The starting design was a 92-residue minibinder for which no reliable position could be found on its target, a bacterial endonuclease of the Uma2 family.

The target sequence was: MKKSTSAKPESASVRATYQDVLDAPPHMVAEIVAGRLYTFPRPSPANAVARSGLGGLLNPSFQYGRGGPGGWWILNEPELHLSEDIVVPDLAGWRRERMPGIPSTAYFTLVPDWVCEVLSPSTRRLDLGGKSEIYARESVRHFWLVDPDARSLEAYALRDAAWLHIDTLFEDASVSLPPCEAGTFNLGDLWPPPAVHKDLPSKVRPRESKSHSEPELAESSK

The binder began as: MSEKIELVRLKPLSEDEVEVTIRLPSGEELTVTPEFTDEHNPIRSYKVSAEVNLFKLEATAYGPADEIERVVVKIVLLDGTKLFVVLYPDEQ

This is the structural model for those sequences.
């Protein structure tokens, strides 16, 4: 028998706590959004390529000041404690004047200036829904969504508690978007090469009639 | 007195229809009635598009009609500016 509503919370609607995050399996990423605990596995290879690539493209110019302005901390998977929510964006950035040193705790309570989520099918709804609301509520000024399936980057800026769409770039476009306008990188560096399914080269055409595009079927496939 | 878009009320009308009231920054309340969209979508959703004061608005509510989890409001202003906001029902 399925529960059709949450009108009858068995545990009196107990909110998830940081202890629930700490108790999550160590190979999972745990988040608390609007009182509910969510756990996600390690990212897919495509997600990992995009996340790793973006960090590698931004850090020289913005964290280290090599060929760019410096003045940022740009970190992978920082655990953020924002009000009663606990979130782990794929990347987040702080201007160094706001965060001169790294906290000694295992997590950050200072709101980032920029957040980026690399979308996957399992996380898409949370990233676009509850997490985007948290970032707006906490006054994160810049929000990027990277979608490896669409090979796109969407950039938003906060305006009056809503996300103002700045631009959407695709494929191998050149990226120079807030808050990282001072640097340029190629969006194509975030995507893995297309999968290529090659049999070993055969000097002999496939004679078996597997999915011949054409009525070759009548012949050699027999 | 709100300086932002707020979710004022959600009222299920049937299993396929929910009434949504939002408050605009002007203080004006807008009530729309999103209807169930596509059964192929793994998440139940209800969508409506409307024109309000010469701008376009799209509201999408997610979840069962009697337990809406969130409402996404997308707005396109006359100058082409696009905005979105995610609204949650108050937790009780």
């Amino acid at each position: 028998m399925k529960k059709s509503t949450s009108a009858k919370p068995e545990s009196a609607s107990v909110r998830a706590t940081y202890q629930d995050v700490l108790d999550a399996p160590p190979h999972m990423v745990a988040e608390i959004v609007a009182g509910r605990l969510y756990t996600f596995p390690r990212p897919s290879p495509a997600n990992a390529v995009a996340r790793s690539g973006l960090g590698g493209l931004l850090n020289p110019s913005f964290q280290y000041g090599r060929g760019g302005p410096g003045g940022w901390w740009i970190l992978n998977e920082p655990e953020l404690h924002l009000s009663e929510d606990i979130v782990v964006p794929d990347l987040a950035g702080w201007r160094r004047e706001r965060m001169p040193g790294i906290p000694s705790t295992a997590y950050f309570t200072l709101v980032p200036d920029w957040v980026c989520e690399v979308l996957s099918p399992s996380t898409r709804r949370l990233d676009l829904g509850g997490k985007s609301e948290i970032y707006a509520r906490e006054s994160v000024r810049h929000f990027w969504l990277v979608d490896p399936d669409a090979r796109s980057l969407e950039a938003y800026a906060l305006r009056d508690a809503a996300w103002l769409h700045i631009d959407t770039l695709f494929e191998d476009a050149s990226v120079s978007l807030p808050p990282c306008e001072a640097g340029t990188f190629n969006l194509g560096d975030l995507w893995p090469p297309p999968a290529v399914h090659k049999d070993l080269p055969s000097k002999v055409r496939p004679r078996e009639s597997k999915s011949h595009s054409e009525p070759e079927l009548a012949e050699s496939s027999k | 007195m709100s300086e932002k878009i707020e979710l004022v009320r959600l009222k299920p009308l049937s299993e396929d229809e929910v009434e949504v009231t939002i408050r605009l920054p002007s203080g004006e309340e807008l009530t729309v009635t999103p209807e169930f969209t596509d059964e192929h979508n793994p998440i139940r959703s209800y969508k409506v598009s409307a024109e309000v004061n010469l701008f376009k608005l799209e509201a999408t509510a997610y979840g069962p009609a009697d337990e809406i989890e969130r409402v996404v409001v997308k707005i396109v202003l006359l100058d082409g500016t696009k905005l979105f906001v995610v609204l949650y029902p108050d937790e009780q």

All structures and effects on binding described here were predicted by computation, and none was measured in a laboratory. Each candidate was made from, and compared with, the best design so far, called the template. Mutations always refer to the binder, and target residues are identified as such.

The first candidate carried T81I, in strand 8, where the threonine had no contacts that could be assigned. The calculation disfavored it, and the starting design remained the template. The binder still lacked a dependable pose, so there was no structural explanation.

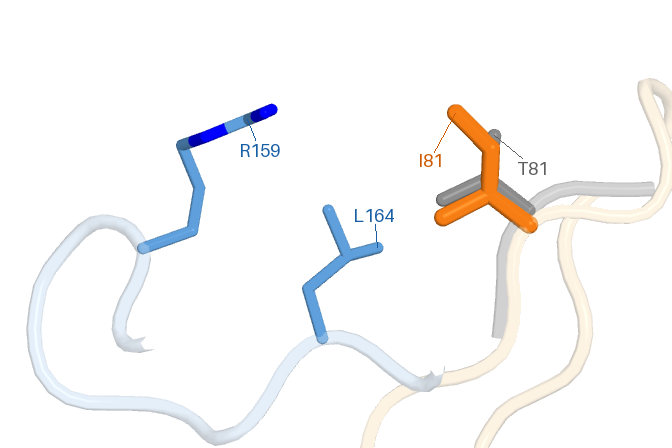
T81I near target R159 and L164, with the old side chain in gray, the new one in orange and target residues in blue. Dashes in these pictures mark polar contacts in a single prediction; the text counts only contacts that most of the models share.

I43E put an acid in place of a strand 5 isoleucine, likewise without assignable contacts. This candidate was strongly favored and became the template. The binder now took a definite pose, with E43 lying against target R125 and forming a salt bridge to it, while strand 8 made backbone hydrogen bonds to a target strand. A complementary charge probably helped settle the binder in one orientation.

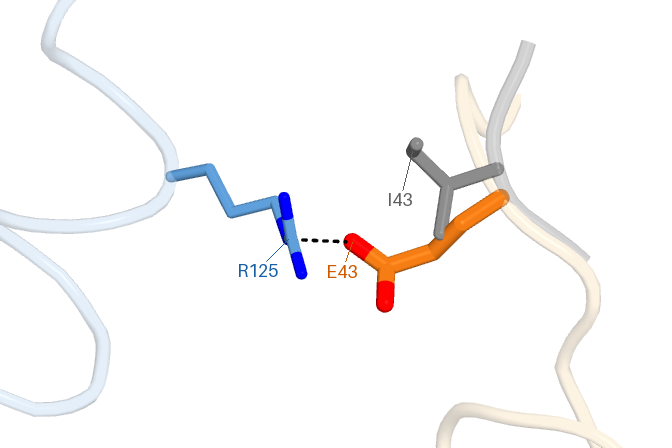
I43E beside target R125.

F84M+V86I altered two residues of strand 8. F84 had rested against target S132, Y156 and W163, with a backbone hydrogen bond to W163, and V86 against target G129 and E133. The calculation strongly disfavored the pair. No reliable pose remained, perhaps because a flexible methionine replaced a flat ring, or because isoleucine crowded the valine's site.

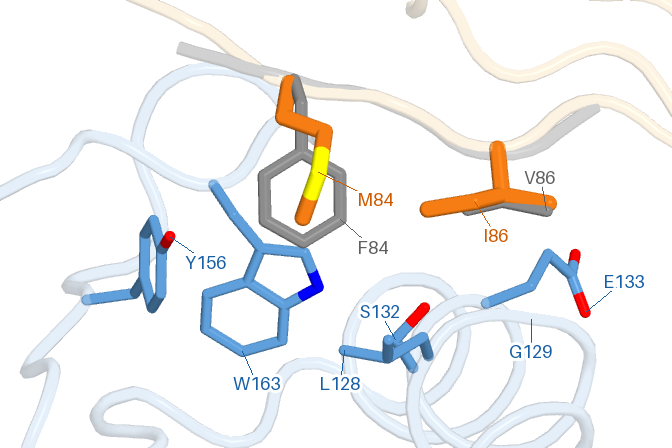
F84M+V86I laid onto the template's pose, with target G129, S132, E133, Y156 and W163.

V86T changed only the valine that lay on target G129 and E133, exchanging a methyl group for a hydroxyl. It was heavily disfavored. The threonine kept both contacts and added a hydrogen bond to target S132. A hydroxyl must shed water to enter an interface, and the new bond may not have repaid that cost.

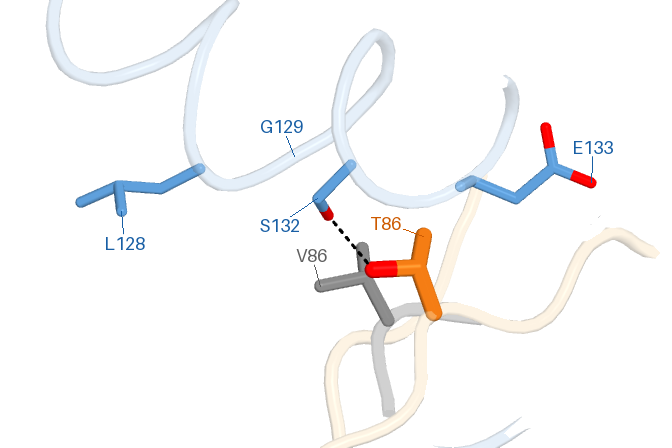
V86T among target L128, G129, S132 and E133.

In T33I+E43D, a loop threonine with no lasting target contact changed along with the glutamate paired to target R125. The calculation went firmly against this candidate. I33 found no partner, D43 only grazed the arginine without a salt bridge, and binder K4 lost contact with target A161. Aspartate, one methylene shorter, plausibly lacked the reach, although T33I could have contributed.

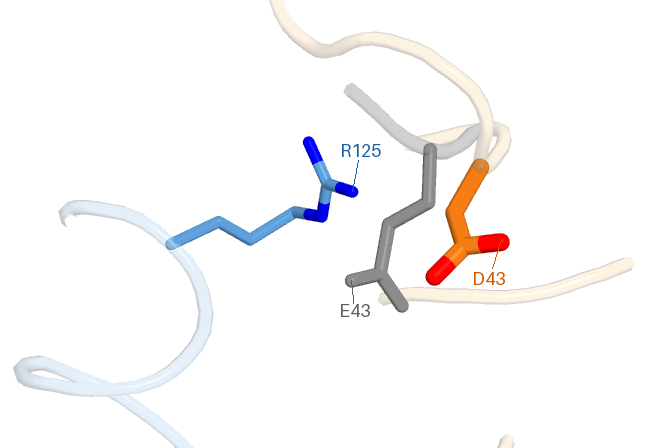
E43D and target R125, with the old binder laid onto the new pose.

L83F+F84Y enlarged a leucine that had brushed target A162, W163 and L164, and added a hydroxyl to the ring lying on target S132, Y156 and W163. The combination was strongly disfavored, and the binder could no longer be placed with confidence. Extra bulk at either position may have disturbed the pairing of the strands.

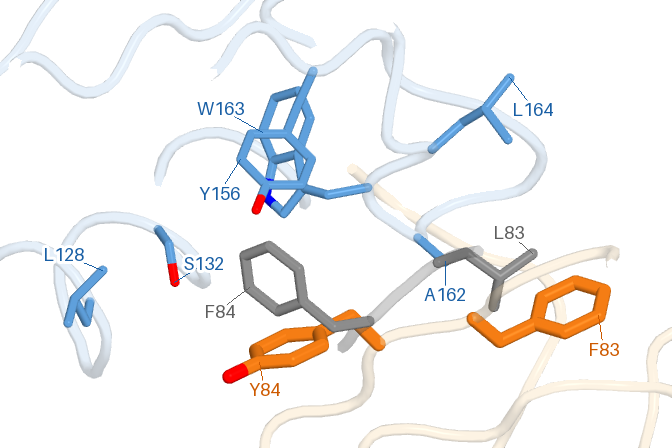
L83F+F84Y laid onto the template's pose, with target S132, Y156, A162, W163 and L164.

L83H replaced the same leucine, at the fringe of target A162, W163 and L164, on its own. It was disfavored by a wide margin and yielded no trustworthy pose. The leucine's slight contacts hardly explained so large an effect; it may also have supported the binder's own fold.

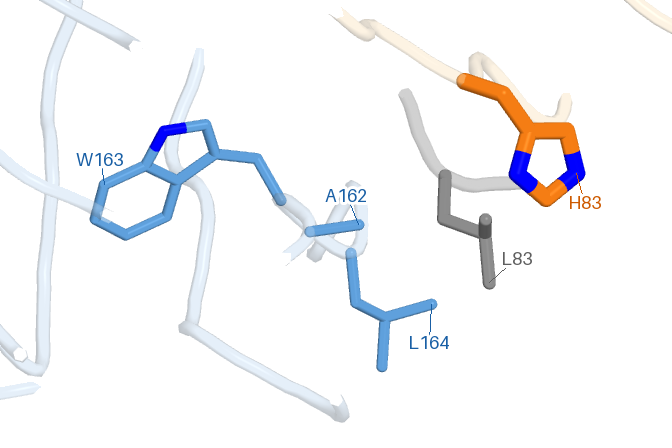
L83H beside target A162, W163 and L164.

F84W set a larger aromatic ring where phenylalanine had met target S132, Y156 and W163. The calculation sharply disfavored it. Yet tryptophan kept those contacts and the backbone hydrogen bond and also reached target L128 and F143, while binder L83 settled against target L164. The added contacts did not account for the result, though the larger ring may have fitted only with strain.

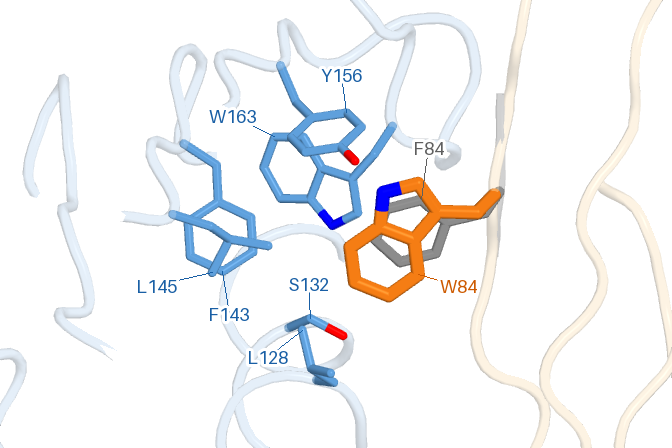
F84W among target L128, S132, F143, Y156 and W163.

K82P+F84Y combined tyrosine at that aromatic site with proline in place of a lysine whose backbone was hydrogen-bonded to target H165. This candidate was strongly disfavored and had no settled pose. Proline lacks an amide hydrogen and tends to disrupt strand pairing, but the tyrosine, present in both this candidate and L83F+F84Y, was also a possible cause.

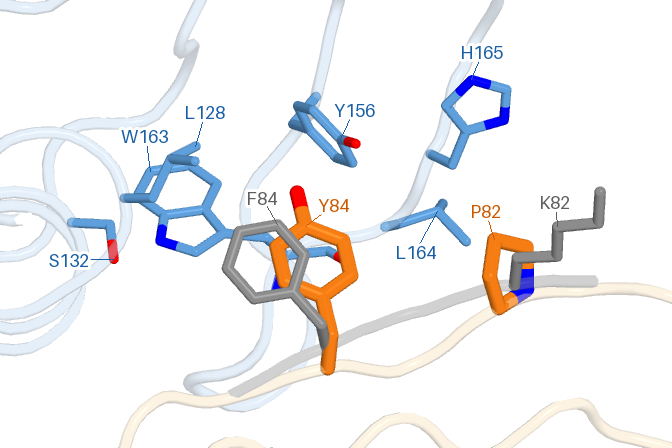
K82P+F84Y laid onto the template's pose, with target S132, Y156, W163 and H165.

Y88K replaced a loop tyrosine that had leaned on target G130 and E133 and hydrogen-bonded to the backbone of G130. The calculation favored the mutation, and it joined I43E in the template. K88 retained only the contact with target E133. No salt bridge appeared, but a positive charge probably suited the neighborhood of that acid.

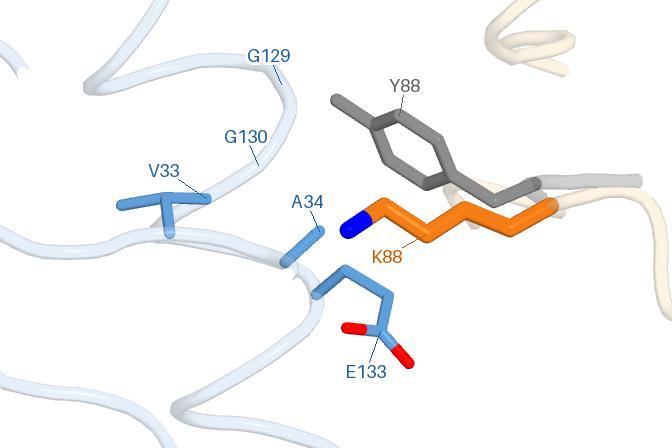
Y88K near target A34, G129, G130 and E133.

On this template, F84W again replaced the phenylalanine seated on target S132, Y156 and W163. It was strongly disfavored, this time with no reliable pose at all. Seeing the penalty in both backgrounds suggested that the site itself was ill suited to tryptophan.

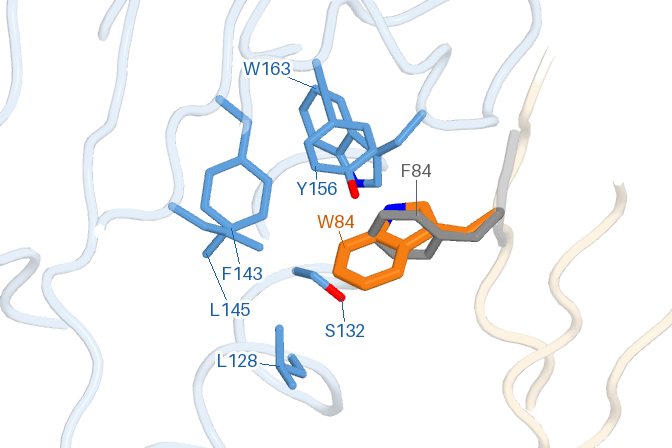
F84W with target L128, S132, F143, Y156 and W163.

F84L put a smaller, aliphatic side chain at the same position. The calculation disfavored it heavily. Leucine kept the contacts with target Y156 and W163 and the backbone hydrogen bond, but lost target S132. The pose shifted, bringing binder L83 onto target L164 and taking binder K88 off target E133. Hydrophobicity alone seemed insufficient without the size and flat shape of phenylalanine.

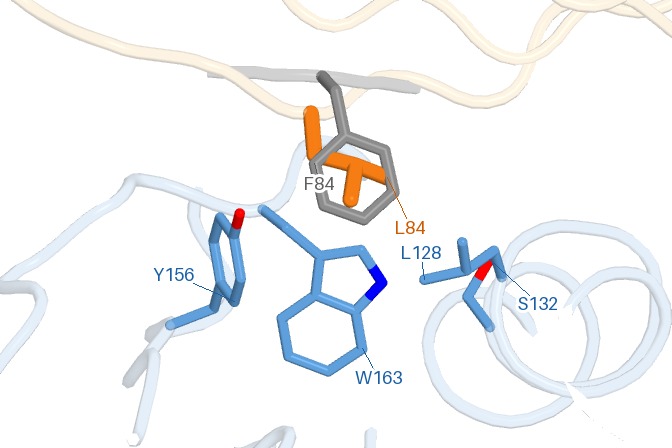
F84L among target L128, S132, Y156 and W163.

E91Q removed the charge from a loop residue that had no persistent contact with the target. The calculation was essentially indifferent, and the mutation was not carried forward. Q91 was equally unengaged, which probably explained the neutral result, although binder R70 came to touch target G129.

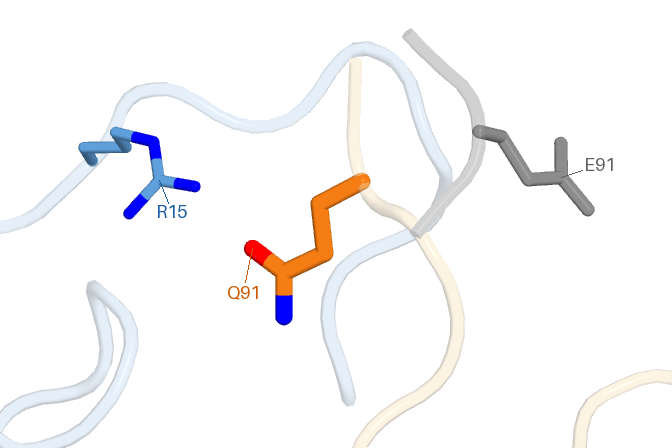
E91Q and target R15, with the old binder laid onto the new pose.

L54G+T81E changed a loop leucine without a steady target partner and a threonine that had just reached target L164. The pair was favored, and both mutations entered the template. G54 made no lasting contact, whereas E81 formed a salt bridge with target R159 and lay against target L164. Elsewhere, binder K88 gained a salt bridge to target E133, and binder L83 and K4 met target L164 and D160, respectively, while binder E43 lost its close packing on target R125. The new charge pairs were the likeliest explanation, but neither mutation was tested alone.

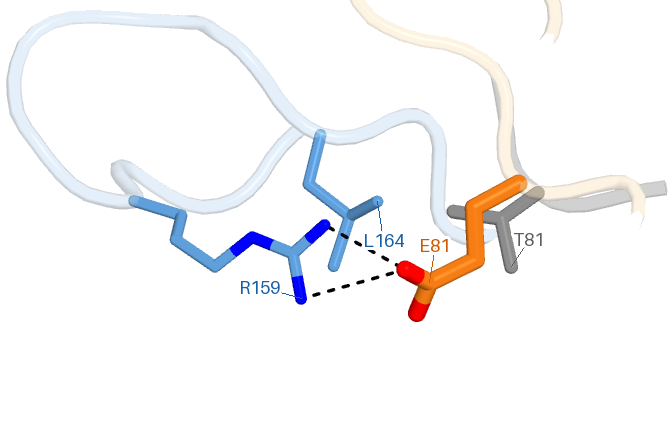
T81E beside target R159 and L164.

A61G+V86T altered a strand 6 alanine with no regular target contact and the valine on target G129 and E133. The calculation came down strongly against it. T86 kept those contacts and hydrogen-bonded to target S132 and the backbone of target L128, but the pose moved and binder H40 lost its hold on target R125. The result echoed V86T alone, suggesting again that a hydroxyl suited this site poorly, though glycine may also have loosened strand 6.

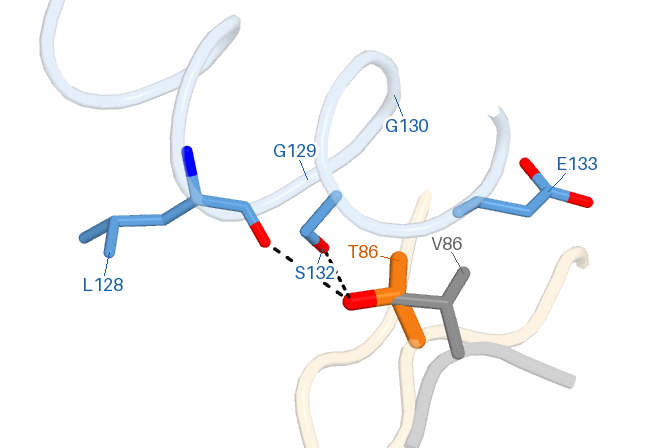
V86T with target L128, G129, S132 and E133.

E58F+V86K replaced a strand 6 glutamate, which had no steady partner on the target, and the same valine. It was strongly disfavored, leaving no dependable pose. A long, charged lysine probably fitted badly where valine had sat close to the target helix, but a contribution from E58F could not be excluded.

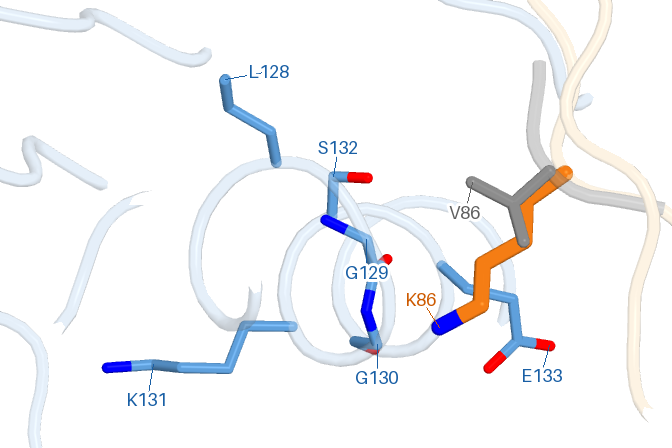
V86K laid onto the template's pose, with target L128, G129, S132 and E133.

V85F enlarged the strand 8 valine that rested on target A162. The calculation disfavored it by a large margin. Phenylalanine still touched that alanine, but the binder shifted and its K4 lost contact with target D160. The ring may have been too bulky to let the strands lie as before.

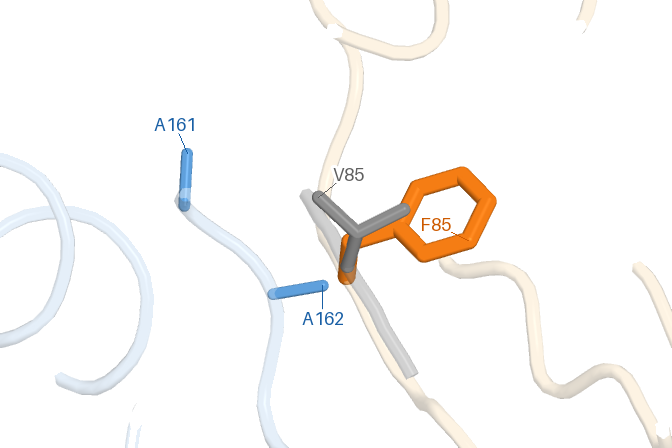
V85F beside target A161 and A162.

P42G+R70E changed a loop proline and a strand 7 arginine, each in only glancing contact with target R125. This candidate was favored and became the template. G42 had no steady contact, while E70 formed a salt bridge with target R125 and lay against target G129. The pose shifted, and binder H40 and K4 gave up contacts with target R125 and D160, respectively. Turning a like charge into an opposite one probably outweighed those losses, although the effect of a more flexible loop was not separated from it.

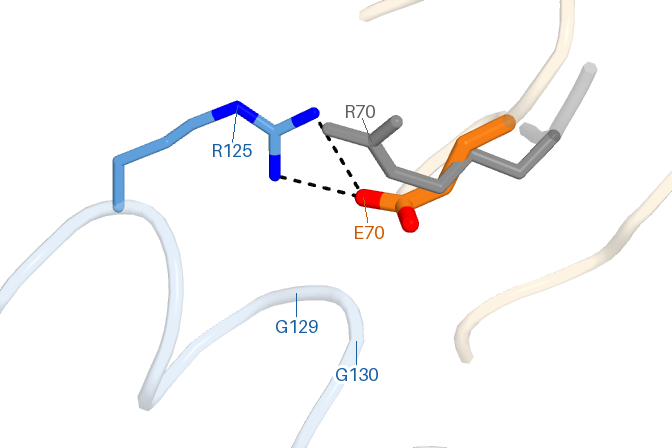
R70E near target R125, G129 and G130.

The best design overall thus carried P42G+I43E+L54G+R70E+T81E+Y88K. The calculation strongly favored it over the start, and its interface was predicted with confidence.

Its sequence was: MSEKIELVRLKPLSEDEVEVTIRLPSGEELTVTPEFTDEHNGERSYKVSAEVNGFKLEATAYGPADEIEEVVVKIVLLDGEKLFVVLKPDEQ

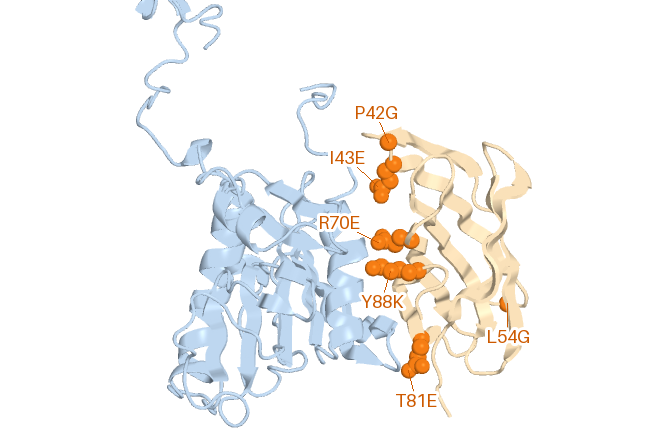
The whole final complex, with the target in pale blue, the binder in pale orange and side chains that differ from the start as orange spheres.

Against this target, the predictions favored a binder strand paired with a target strand, through backbone hydrogen bonds from binder K82 and F84 to target H165 and W163, respectively. Along it they preferred nonpolar side chains of closely matched size: phenylalanine at 84 against target S132, F143, Y156 and W163, leucine at 83 on target L164, valine at 85 on target A162, and valine at 86 on target G129 and E133.

Around that core they favored complementary charges, with glutamates at binder positions 43 and 70 for target R125, glutamate at 81 for target R159, and lysine at 88 for target E133. Of these, only the choices at 43 and 88 were supported by single mutations. Binder Y62 also lay on target R125, and binder E69 paired with target R36, though neither was varied.

The changes to avoid, according to the predictions, were a larger or nonaromatic residue at 84, a bulky ring at 85, and polar residues at 83 or 86, even when they added a hydrogen bond. On the weaker evidence of paired mutations, the same applied to proline at 82 and a shortened acid at 43.